The target is subunit B of 5-oxoprolinase from Rhodobacterales. The site spans strands and loops, with an aromatic-rich patch and a loop bearing charged side chains. The binder is a nanobody. All structures and binding changes described here are computational predictions, not experimental observations.

Target sequence: MRHPQADRFPELCPFGMDGFLVRFALGFSEQANRAARDFGAEAARLPGVCEVVPALASVQIRLDLAQVDRAQGAAALRGLIRERDWLDRAEVRAQRCWHLPISFDGDDAPGLAQAAAKTGLGEAAAVAQILDARPRILAIGFAPGQPYLGLLPRPWDFPRRDSLADVPAGALTVAIRQLVLFANPSPTGWLQIARTAFRPFQPEADDPMPLRPGDMIRFHRISAAERLTLAESGDMGGARLEYLT

Starting nanobody: EVQLVESGGGLVQPGGSLRLSCAASGRTLSLLDMAWFRQAPGQEREFVAGIDLIDNSTLYADSVRGRFTNSRDNSKNTLYLQMNSLRAEDTAVYYCAAETRLYFLEGVRPENYDYWGQGTLVTVSS

Predicted structure:
């Protein structure tokens, strides 16, 4: 069966003076998200590509114009687009799993009751679904190191609010079957259901953005008191990386 | 690449209405997340209204909610801001802004946007 977006996508667009955006869909789909990551990994191997930033349904590609000109880069990217049906590909297994301590206690979860109501679950069942979810990092963006995670089960398919509330750094927020872990204090229409001591952007570390697109996340429940203790221990906030076989 | 041109500003009495337009070129509106910002004299640029590319959901600053309506017409490649019940504090230069990365988060800060128009002045005065 032909993919419904094949005639328009992938689309190669100019992006800035030294780059391109390759788009795989107008909106989010698991196929487009996989395509963006897979294409980005292959594009990173092309001569003169110096930066690749996958997003939810697109990938930004920047060239080193000292190595290739824009026309050479465009031709290479078009060639790569034609090499495969990027939208008709099997899911790649996660190679890394982050174990992320999160708190659902009190002020760490001011939107939990509302989110549970939107799912039609009780709060305990909603928390259990988050703890069991094993989501993947779909993209890193909006702020340095900031992950989008998904997909959650279908009861979590509800829209953002049409009003903003402030969330703190470390807020785990939900809408549209996705989670966002906010790197910084931000206003948002997403519902804060938990909080972590983990910092996704660690500018003083050897690896300032330790999370990568495609990583799996496992959540581990902790108390608010434990979260505060972990925050004092460093920017990892108790997060631990496991390499999967 | 993406070019944004605002129009429709002018002088209006308190309680009056204006409709601002932002014509996009270089890329279709269906490929852009867009917002309106404004900057009053001596103030920083502030978010007014946003519209999400994917689900057409709209977000308003509290100061304009219920008075302003953000909409778009993809056939004309144009974003609109209908401003009703205008007040003196709405006096500002109004900017159209756009970005292409599709994050589903509310871009309420100027740094969330890659492309900007030159602005259109709205003056609300008796």
């Amino acid at each position: 069966m032909r993919h419904p977006q094949a005639d328009r996508f992938p689309e190669l667009c100019p992006f800035g003076m030294d780059g391109f955006l390759v788009r795989f869909a107008l909106g989010f789909s698991e196929q487009a998200n996989r395509a963006a990551r897979d294409f980005g990994a292959e594009a990173a191997r092309l001569p003169g590509v110096c930066e690749v930033v996958p997003a939810l349904a697109s990938v930004q590609i920047r060239l080193d114009l000292a190595q290739v000109d824009r026309a050479q880069g465009a031709a290479a990217l078009r060639g790569l687009i034609r090499e495969r049906d990027w939208l008709d590909r099997a899911e790649v297994r996660a190679q890394r799993c982050w174990h992320l301590p999160i708190s659902f206690d009190g002020d760490d979860a001011p939107g939990l009751a509302q989110a549970a109501a939107k799912t039609g679950l009780g709060e305990a069942a909603a928390v259990a679904q988050i703890l069991d979810a094993r989501p993947r990092i779909l993209a890193i963006g909006f702020a340095p190191g900031q992950p989008y995670l998904g997909l959650l089960p279908r009861p979590w398919d509800f829209p953002r609010r049409d009003s903003l509330a402030d969330v703190p750094a470390g807020a785990l927020t939900v809408a549209i079957r996705q989670l966002v872990l906010f790197a910084n204090p931000s206003p948002t229409g997403w519902l804060q259901i938990a909080r972590t001591a983990f910092r996704p952007f660690q500018p003083e570390a050897d690896d300032p953005m330790p999370l990568r697109p495609g990583d799996m996340i496992r959540f581990h429940r902790i108390s608010a008191a434990e979260r505060l203790t972990l925050a004092e221990s460093g920017d990892m906030g108790g997060a631990r990386l496991e390499y999967l076989t | 690449e993406v070019q944004l041109v605002e129009s429709g500003g002018g002088l209006v009495q308190p309680g009056g209405s204006l409709r601002l337009s932002c014509a996009a070129s270089g890329r279709t509106l269906s490929l852009l997340d867009m917002a309106w910002f404004r900057q009053a004299p001596g103030q920083e640029r502030e978010f007014v209204a946003g519209i999400d590319l994917i689900d057409n959901s709209t977000l308003y600053a509290d100061s304009v909610r219920g008075r302003f309506t953000n909409s778009r017409d993809n056939s004309k490649n144009t974003l609109y801001l209908q401003m009703n019940s205008l007040r003196a504090e709405d006096t500002a230069v109004y900017y159209c802004a756009a970005e292409t990365r599709l994050y589903f988060l509310e871009g309420v800060r100027p740094e969330n946007y890659d492309y900007w128009g030159q602005g259109t002045l709205v003056t609300v005065s008796s």

Numbering is sequential along each chain, not by an antibody scheme. Initially, the binder's CDR1 meets target Arg23, while Asp52, Asp55 and Ser57 in CDR2 engage target Arg160. CDR3 lies against the aromatic patch, which includes target Phe142, Tyr148 and Trp190. Each design is made from and compared with the reference, the best sequence so far.

## Design 1

With T100V+F104W, the modelled interaction gets much stronger, and this design becomes the reference. Binder Trp104 retains phenylalanine's packing against target Phe28, Leu56 and Ile176, extends it to Tyr148, Arg160, Gln178 and Trp190, and hydrogen-bonds to Gln178. The larger ring plausibly fills this pocket better while supplying a donor that phenylalanine lacks. Binder Val100 rests on target Phe15, which threonine only grazed. The pose also shifts, and neither edit can be credited alone.

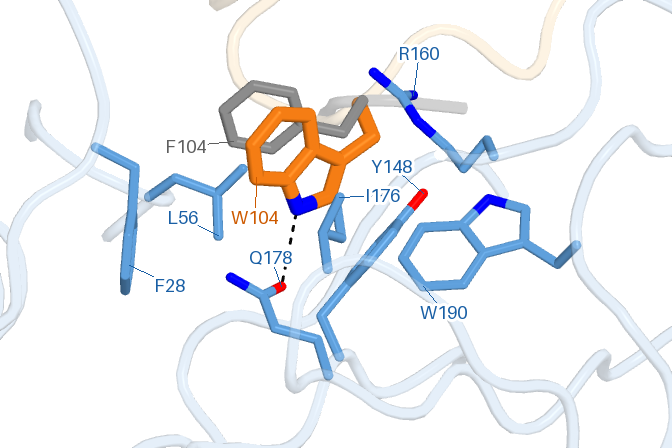
F104W, with the old side chain gray, the new one orange and target residues, including Phe28, Gln178 and Trp190, blue. These views use one predicted model apiece and draw its polar contacts as dashes; the text counts only contacts that most of the models share.

## Design 2

Y103I+W104F+E106L is strongly disfavored by the calculation. Binder Tyr103 lies along target residues 139–141 and hydrogen-bonds to the Ile140 backbone, whereas isoleucine hardly reaches the target. In a shifted pose, binder Phe104 leaves tryptophan's pocket for target Gly141, Phe142 and Tyr148, and Leu106 loses glutamate's hydrogen bond to target Trp190. Together, these losses suggest that the patch needs polar partners as well as hydrophobic ones.

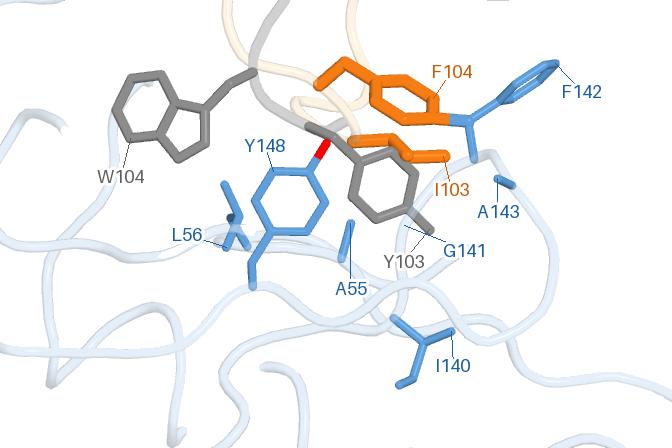
W104F and Y103I near target Ile140, Gly141, Phe142 and Tyr148.

## Design 3

I54L+S57Y+R101N outperforms the reference in silico, and all three edits are carried forward. Binder Leu54 keeps the contact with target Gly27 and adds Leu56. Binder Tyr57 trades serine's hydrogen bond to target Arg160 for packing on Arg160 and Arg161, plus a bond to the Arg161 backbone. Aromatic rings often sit well against arginine, which may help here. Binder position 101 stays marginal to the interface, though the individual contributions are unresolved.

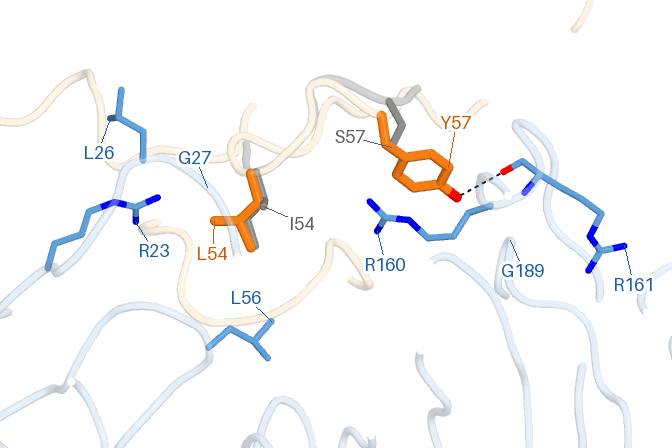
I54L and S57Y with target Gly27, Leu56, Arg160 and Arg161.

## Design 4

N112V makes the modelled interaction much weaker. Both asparagine and valine at this CDR3 position lie against target Phe142, so the contacts do not explain the loss. The branched valine might disturb the loop's shape.

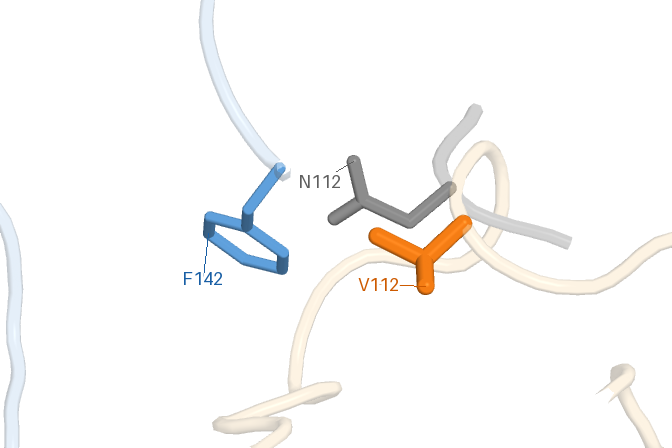
N112V beside target Phe142.

## Design 5

The calculation heavily disfavors Y57S+Y103G. Binder Ser57 recovers its hydrogen bond to target Arg160 but gives up the ring's packing and the bond to Arg161. Glycine at binder position 103 leaves no side chain to cover target residues 139–142 or bond to Ile140. Binder Trp104 also loses its bond to target Gln178, perhaps because glycine loosens CDR3.

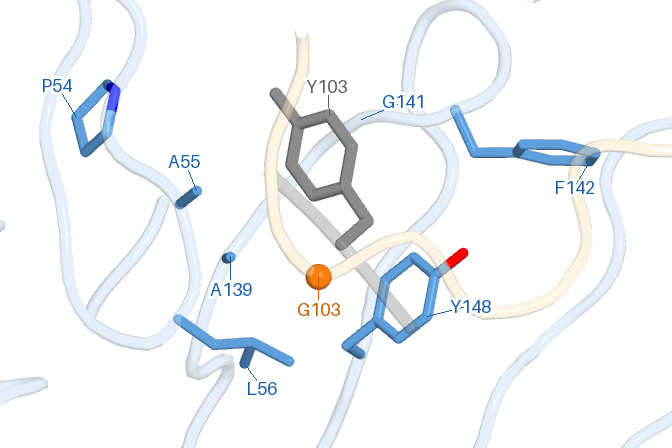
Y103G with target Ala55, Ala139, Gly141, Phe142 and Tyr148.

## Design 6

D52E+Y57S+L102V underperforms by a wide margin in silico. Binder Glu52 keeps the negative charge, yet here touches target Arg160 without a salt bridge, and Ser57 again forfeits the tyrosine's contacts. In CDR3, Val102 only skims the surface, losing leucine's packing on target Ala55 and its backbone hydrogen bond with Leu56. Even conservative replacements may spoil the geometry of polar contacts.

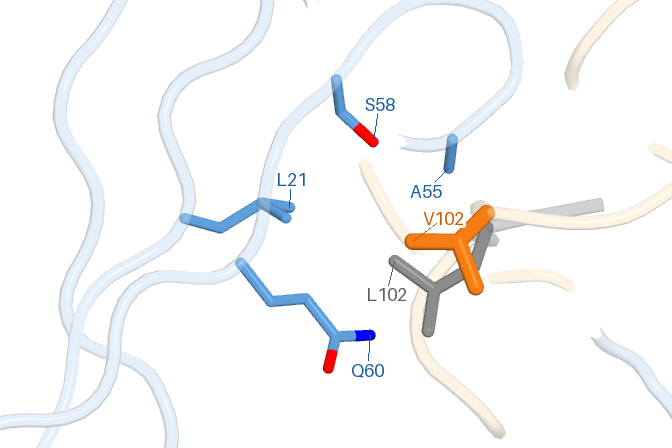
L102V among target Leu21, Ala55, Ser58 and Gln60.

## Design 7

The modelled interaction gets weaker with E106S. Serine at this CDR3 position still meets target Phe142, but glutamate's contact with Phe182 and hydrogen bond to Trp190 disappear. Serine is probably too short to span this part of the patch.

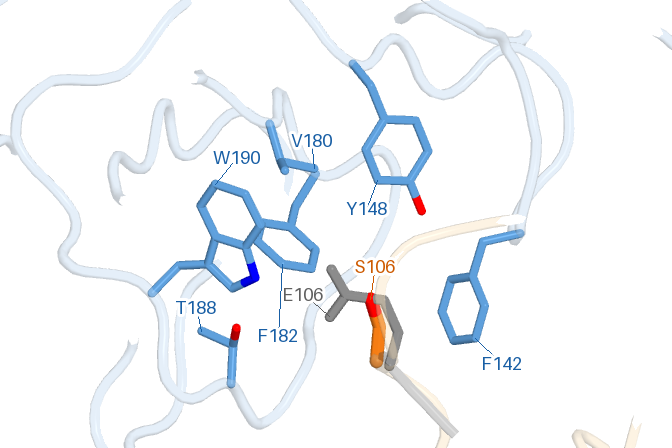
E106S near target Phe142, Phe182, Thr188 and Trp190.

## Design 8

D52K is disfavored by the calculation. Binder Asp52 forms a salt bridge with target Arg160, while lysine makes only glancing contact. Replacing an attractive charge with a repulsive one is the likely cause, although contacts in CDR1 and CDR3 also rearrange.

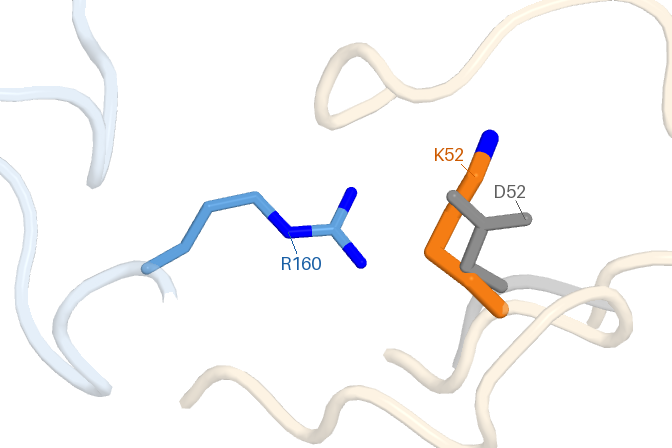
D52K beside target Arg160.

## Design 9

L31Y leaves the modelled interaction essentially unchanged, so the reference keeps leucine. Either side chain at this CDR1 position sits against target Cys13, Leu21 and Arg23. The surface seems to accommodate a ring without offering it anything extra.

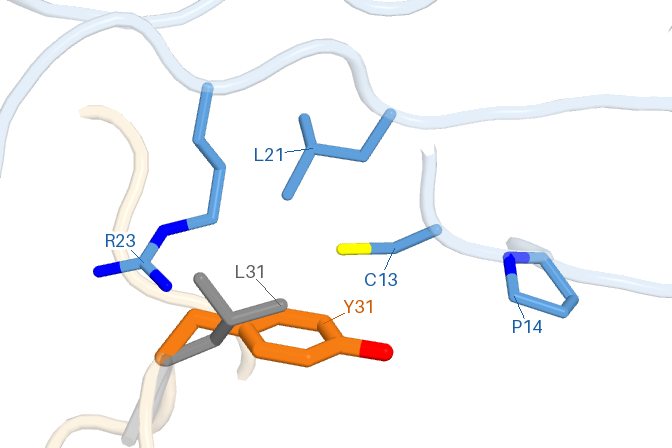
L31Y with target Cys13, Pro14, Leu21 and Arg23.

## Design 10

In silico, T28L+D55I greatly underperforms the reference. Leu28 in CDR1 keeps threonine's contact with target Cys13 and adds Phe15. Binder Ile55 still touches target Arg160 but cannot form aspartate's salt bridge. The lost charge pairing may outweigh the added hydrophobic contact, though this pair does not separate the effects.

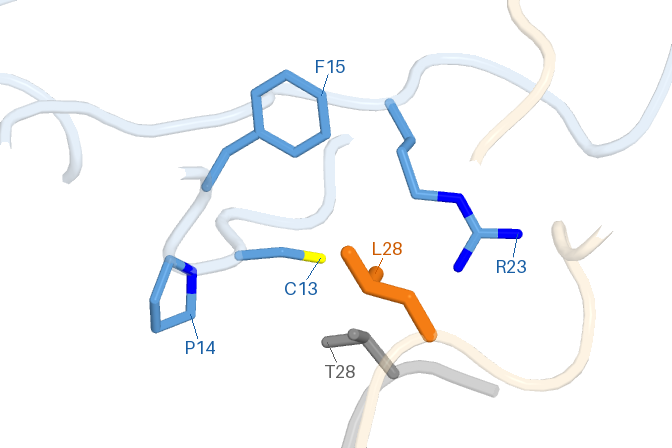
T28L near target Cys13, Pro14, Phe15 and Arg23.

## Design 11

Y57K+L59Q+L105E is sharply disfavored by the calculation. No reliable arrangement of the complex emerges, so only the old contacts offer clues. In the reference, binder Tyr57 lies against target Arg160 and Arg161, where lysine could be repelled. Binder Leu59 covers target residues 162–164, packing that polar glutamine might not preserve. Binder Leu105 has little target contact, making its replacement harder to interpret.

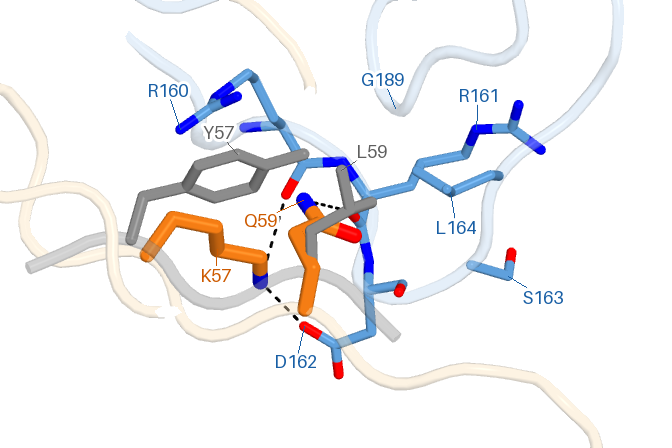
L59Q and Y57K along the target stretch from Arg160 to Leu164.

## Design 12

With D55T+Y103S, the modelled interaction gets far weaker. The binder cannot be placed with confidence, leaving its new contacts unknown. The edits remove both a charge that pairs with target Arg160 and the ring that covers target residues 139–142, plausibly undermining CDR2 and CDR3 at once.

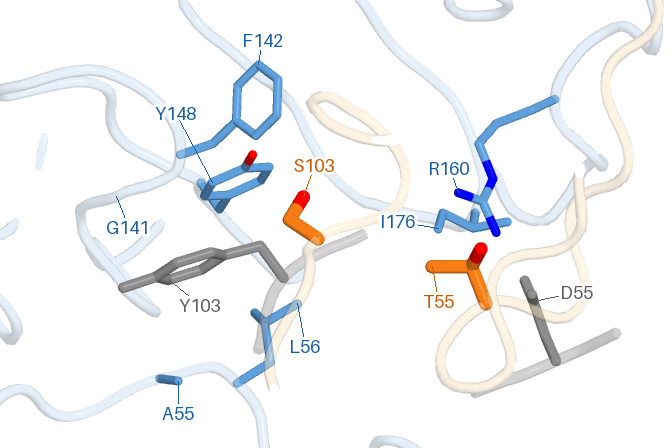
Y103S and D55T, with the variant laid onto the reference pose, near target Phe142, Tyr148 and Arg160.

## Design 13

D55Y underperforms severely in silico. The binder's new tyrosine reaches target Ile176, but the salt bridge to Arg160 is gone, as is the backbone bond between binder Leu102 and target Leu56. Aromatic packing appears to be a poor exchange for charge at this CDR2 position.

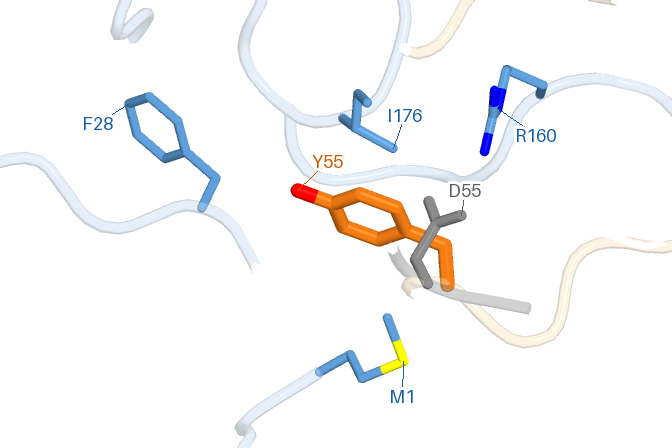
D55Y with target Phe28, Arg160 and Ile176.

## Design 14

The calculation strongly disfavors D55Q. Glutamine is polar but neutral, and it replaces the salt bridge to target Arg160 with no lasting contact. Taken with the tyrosine, isoleucine and threonine variants, this suggests that binder position 55 depends on aspartate's charge, and perhaps its short reach.

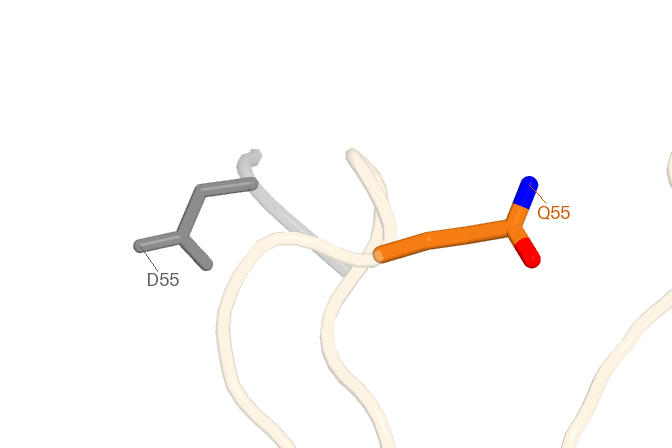
D55Q, with the old binder laid onto the new pose and no target residue near enough to draw.

## Design 15

L105P gives a much weaker modelled interaction. Binder Leu105 only brushes target Arg160, and proline gains packing on Phe142. However, binder Tyr103 loses contact with target Phe142, and Trp104 with target Arg160. Proline restricts the backbone and removes its amide hydrogen, so it may distort how CDR3 presents these neighbors.

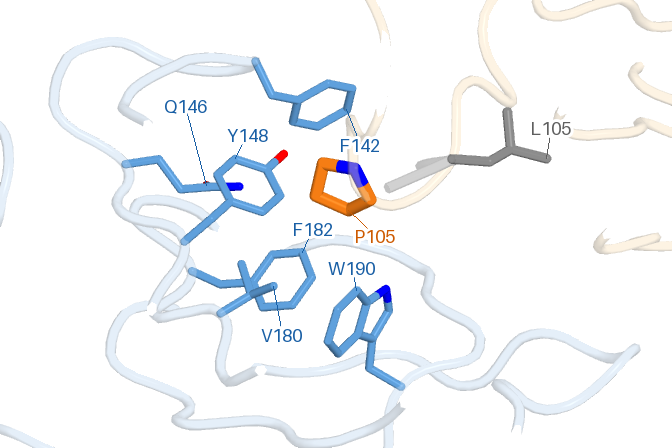
L105P, with the old binder laid onto the new pose, near target Phe142, Tyr148 and Trp190.

## Design 16

L53V is favored by the calculation and becomes the reference. This CDR2 position is peripheral: leucine grazes target Arg23, and valine grazes Leu26. Binder Ser30 regains a hydrogen bond to target Arg23. The smaller residue may help the adjacent loops settle, but that bond also appears in disfavored designs, so it is at most a partial explanation.

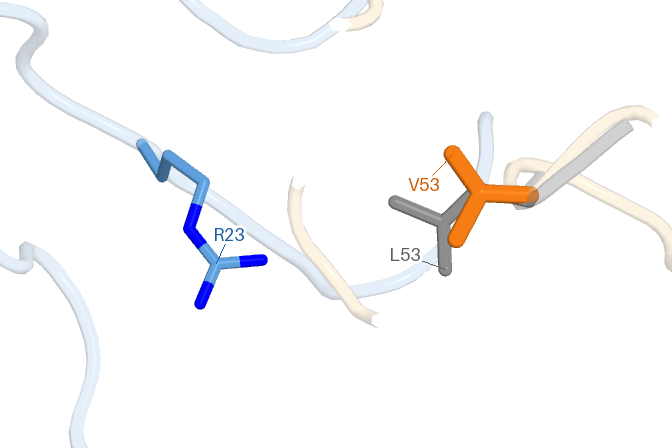
L53V beside target Arg23.

## Design 17

D52E+Y57E makes the modelled interaction far weaker. Binder Glu52 keeps the salt bridge to target Arg160 this time, but Glu57 scarcely meets that arginine and loses tyrosine's bond to the Arg161 backbone. Binder Glu106 also lets go of target Phe142, Phe182 and Trp190. More negative charge near the arginines apparently cannot replace a well-fitted ring.

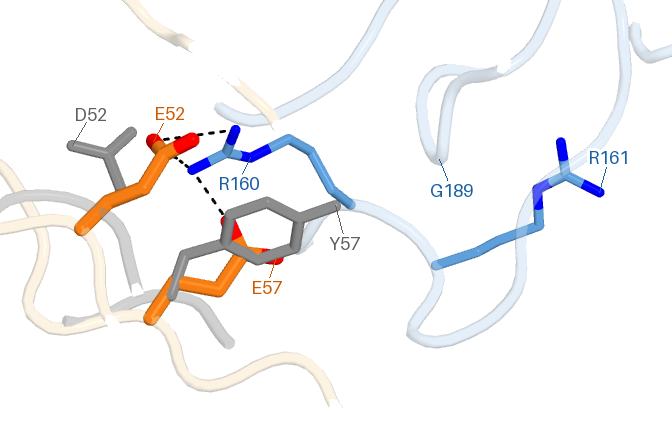
Y57E and D52E with target Arg160, Arg161 and Gly189.

## The resulting nanobody

Design 16 is the best overall, carrying L53V+I54L+S57Y+T100V+R101N+F104W. Its modelled interaction is much stronger than the starting nanobody's, and its interface is predicted with confidence.

Final sequence: EVQLVESGGGLVQPGGSLRLSCAASGRTLSLLDMAWFRQAPGQEREFVAGIDVLDNYTLYADSVRGRFTNSRDNSKNTLYLQMNSLRAEDTAVYYCAAEVNLYWLEGVRPENYDYWGQGTLVTVSS

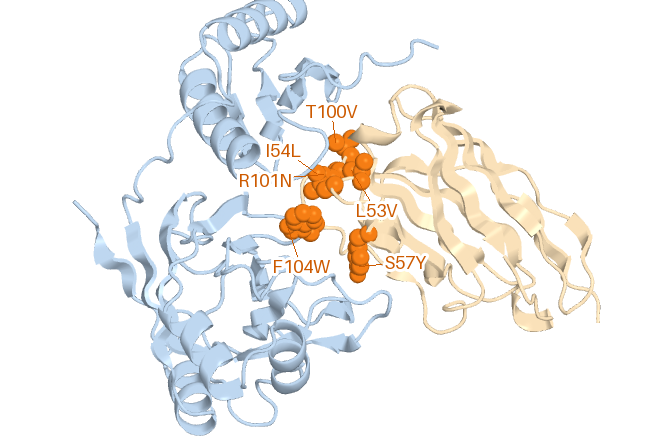
The whole final complex, with the target pale blue, the binder pale orange and side chains that differ from the start as orange spheres.

## What this target wants

In CDR2, the predictions favor aspartates at 52 and 55 to pair with target Arg160, with position 55 especially sensitive. The favored design surrounds them with Tyr57 against the target's arginines and leucines at 54 and 59 for packing, although these were never edited singly. Valine is preferred to leucine at 53.

In CDR3, the predictions favor large aromatics that also hydrogen-bond: Tyr103 to the backbone of target Ile140, and Trp104 to target Gln178. That evidence comes from combined edits, as does the support for Val100 on target Phe15. Single edits support keeping the long, polar Glu106, along with Leu105 and Asn112. In CDR1, position 31 accepts leucine or tyrosine.

The calculations argue against neutralizing binder position 55, reversing the charge at 52, shortening 106, or placing proline at 105 or valine at 112. Every design that removes the tyrosine at 57 or 103 is also disfavored. Added hydrophobic contact is predicted to pay off when the salt bridges to target Arg160 and the fit of CDR3 are preserved.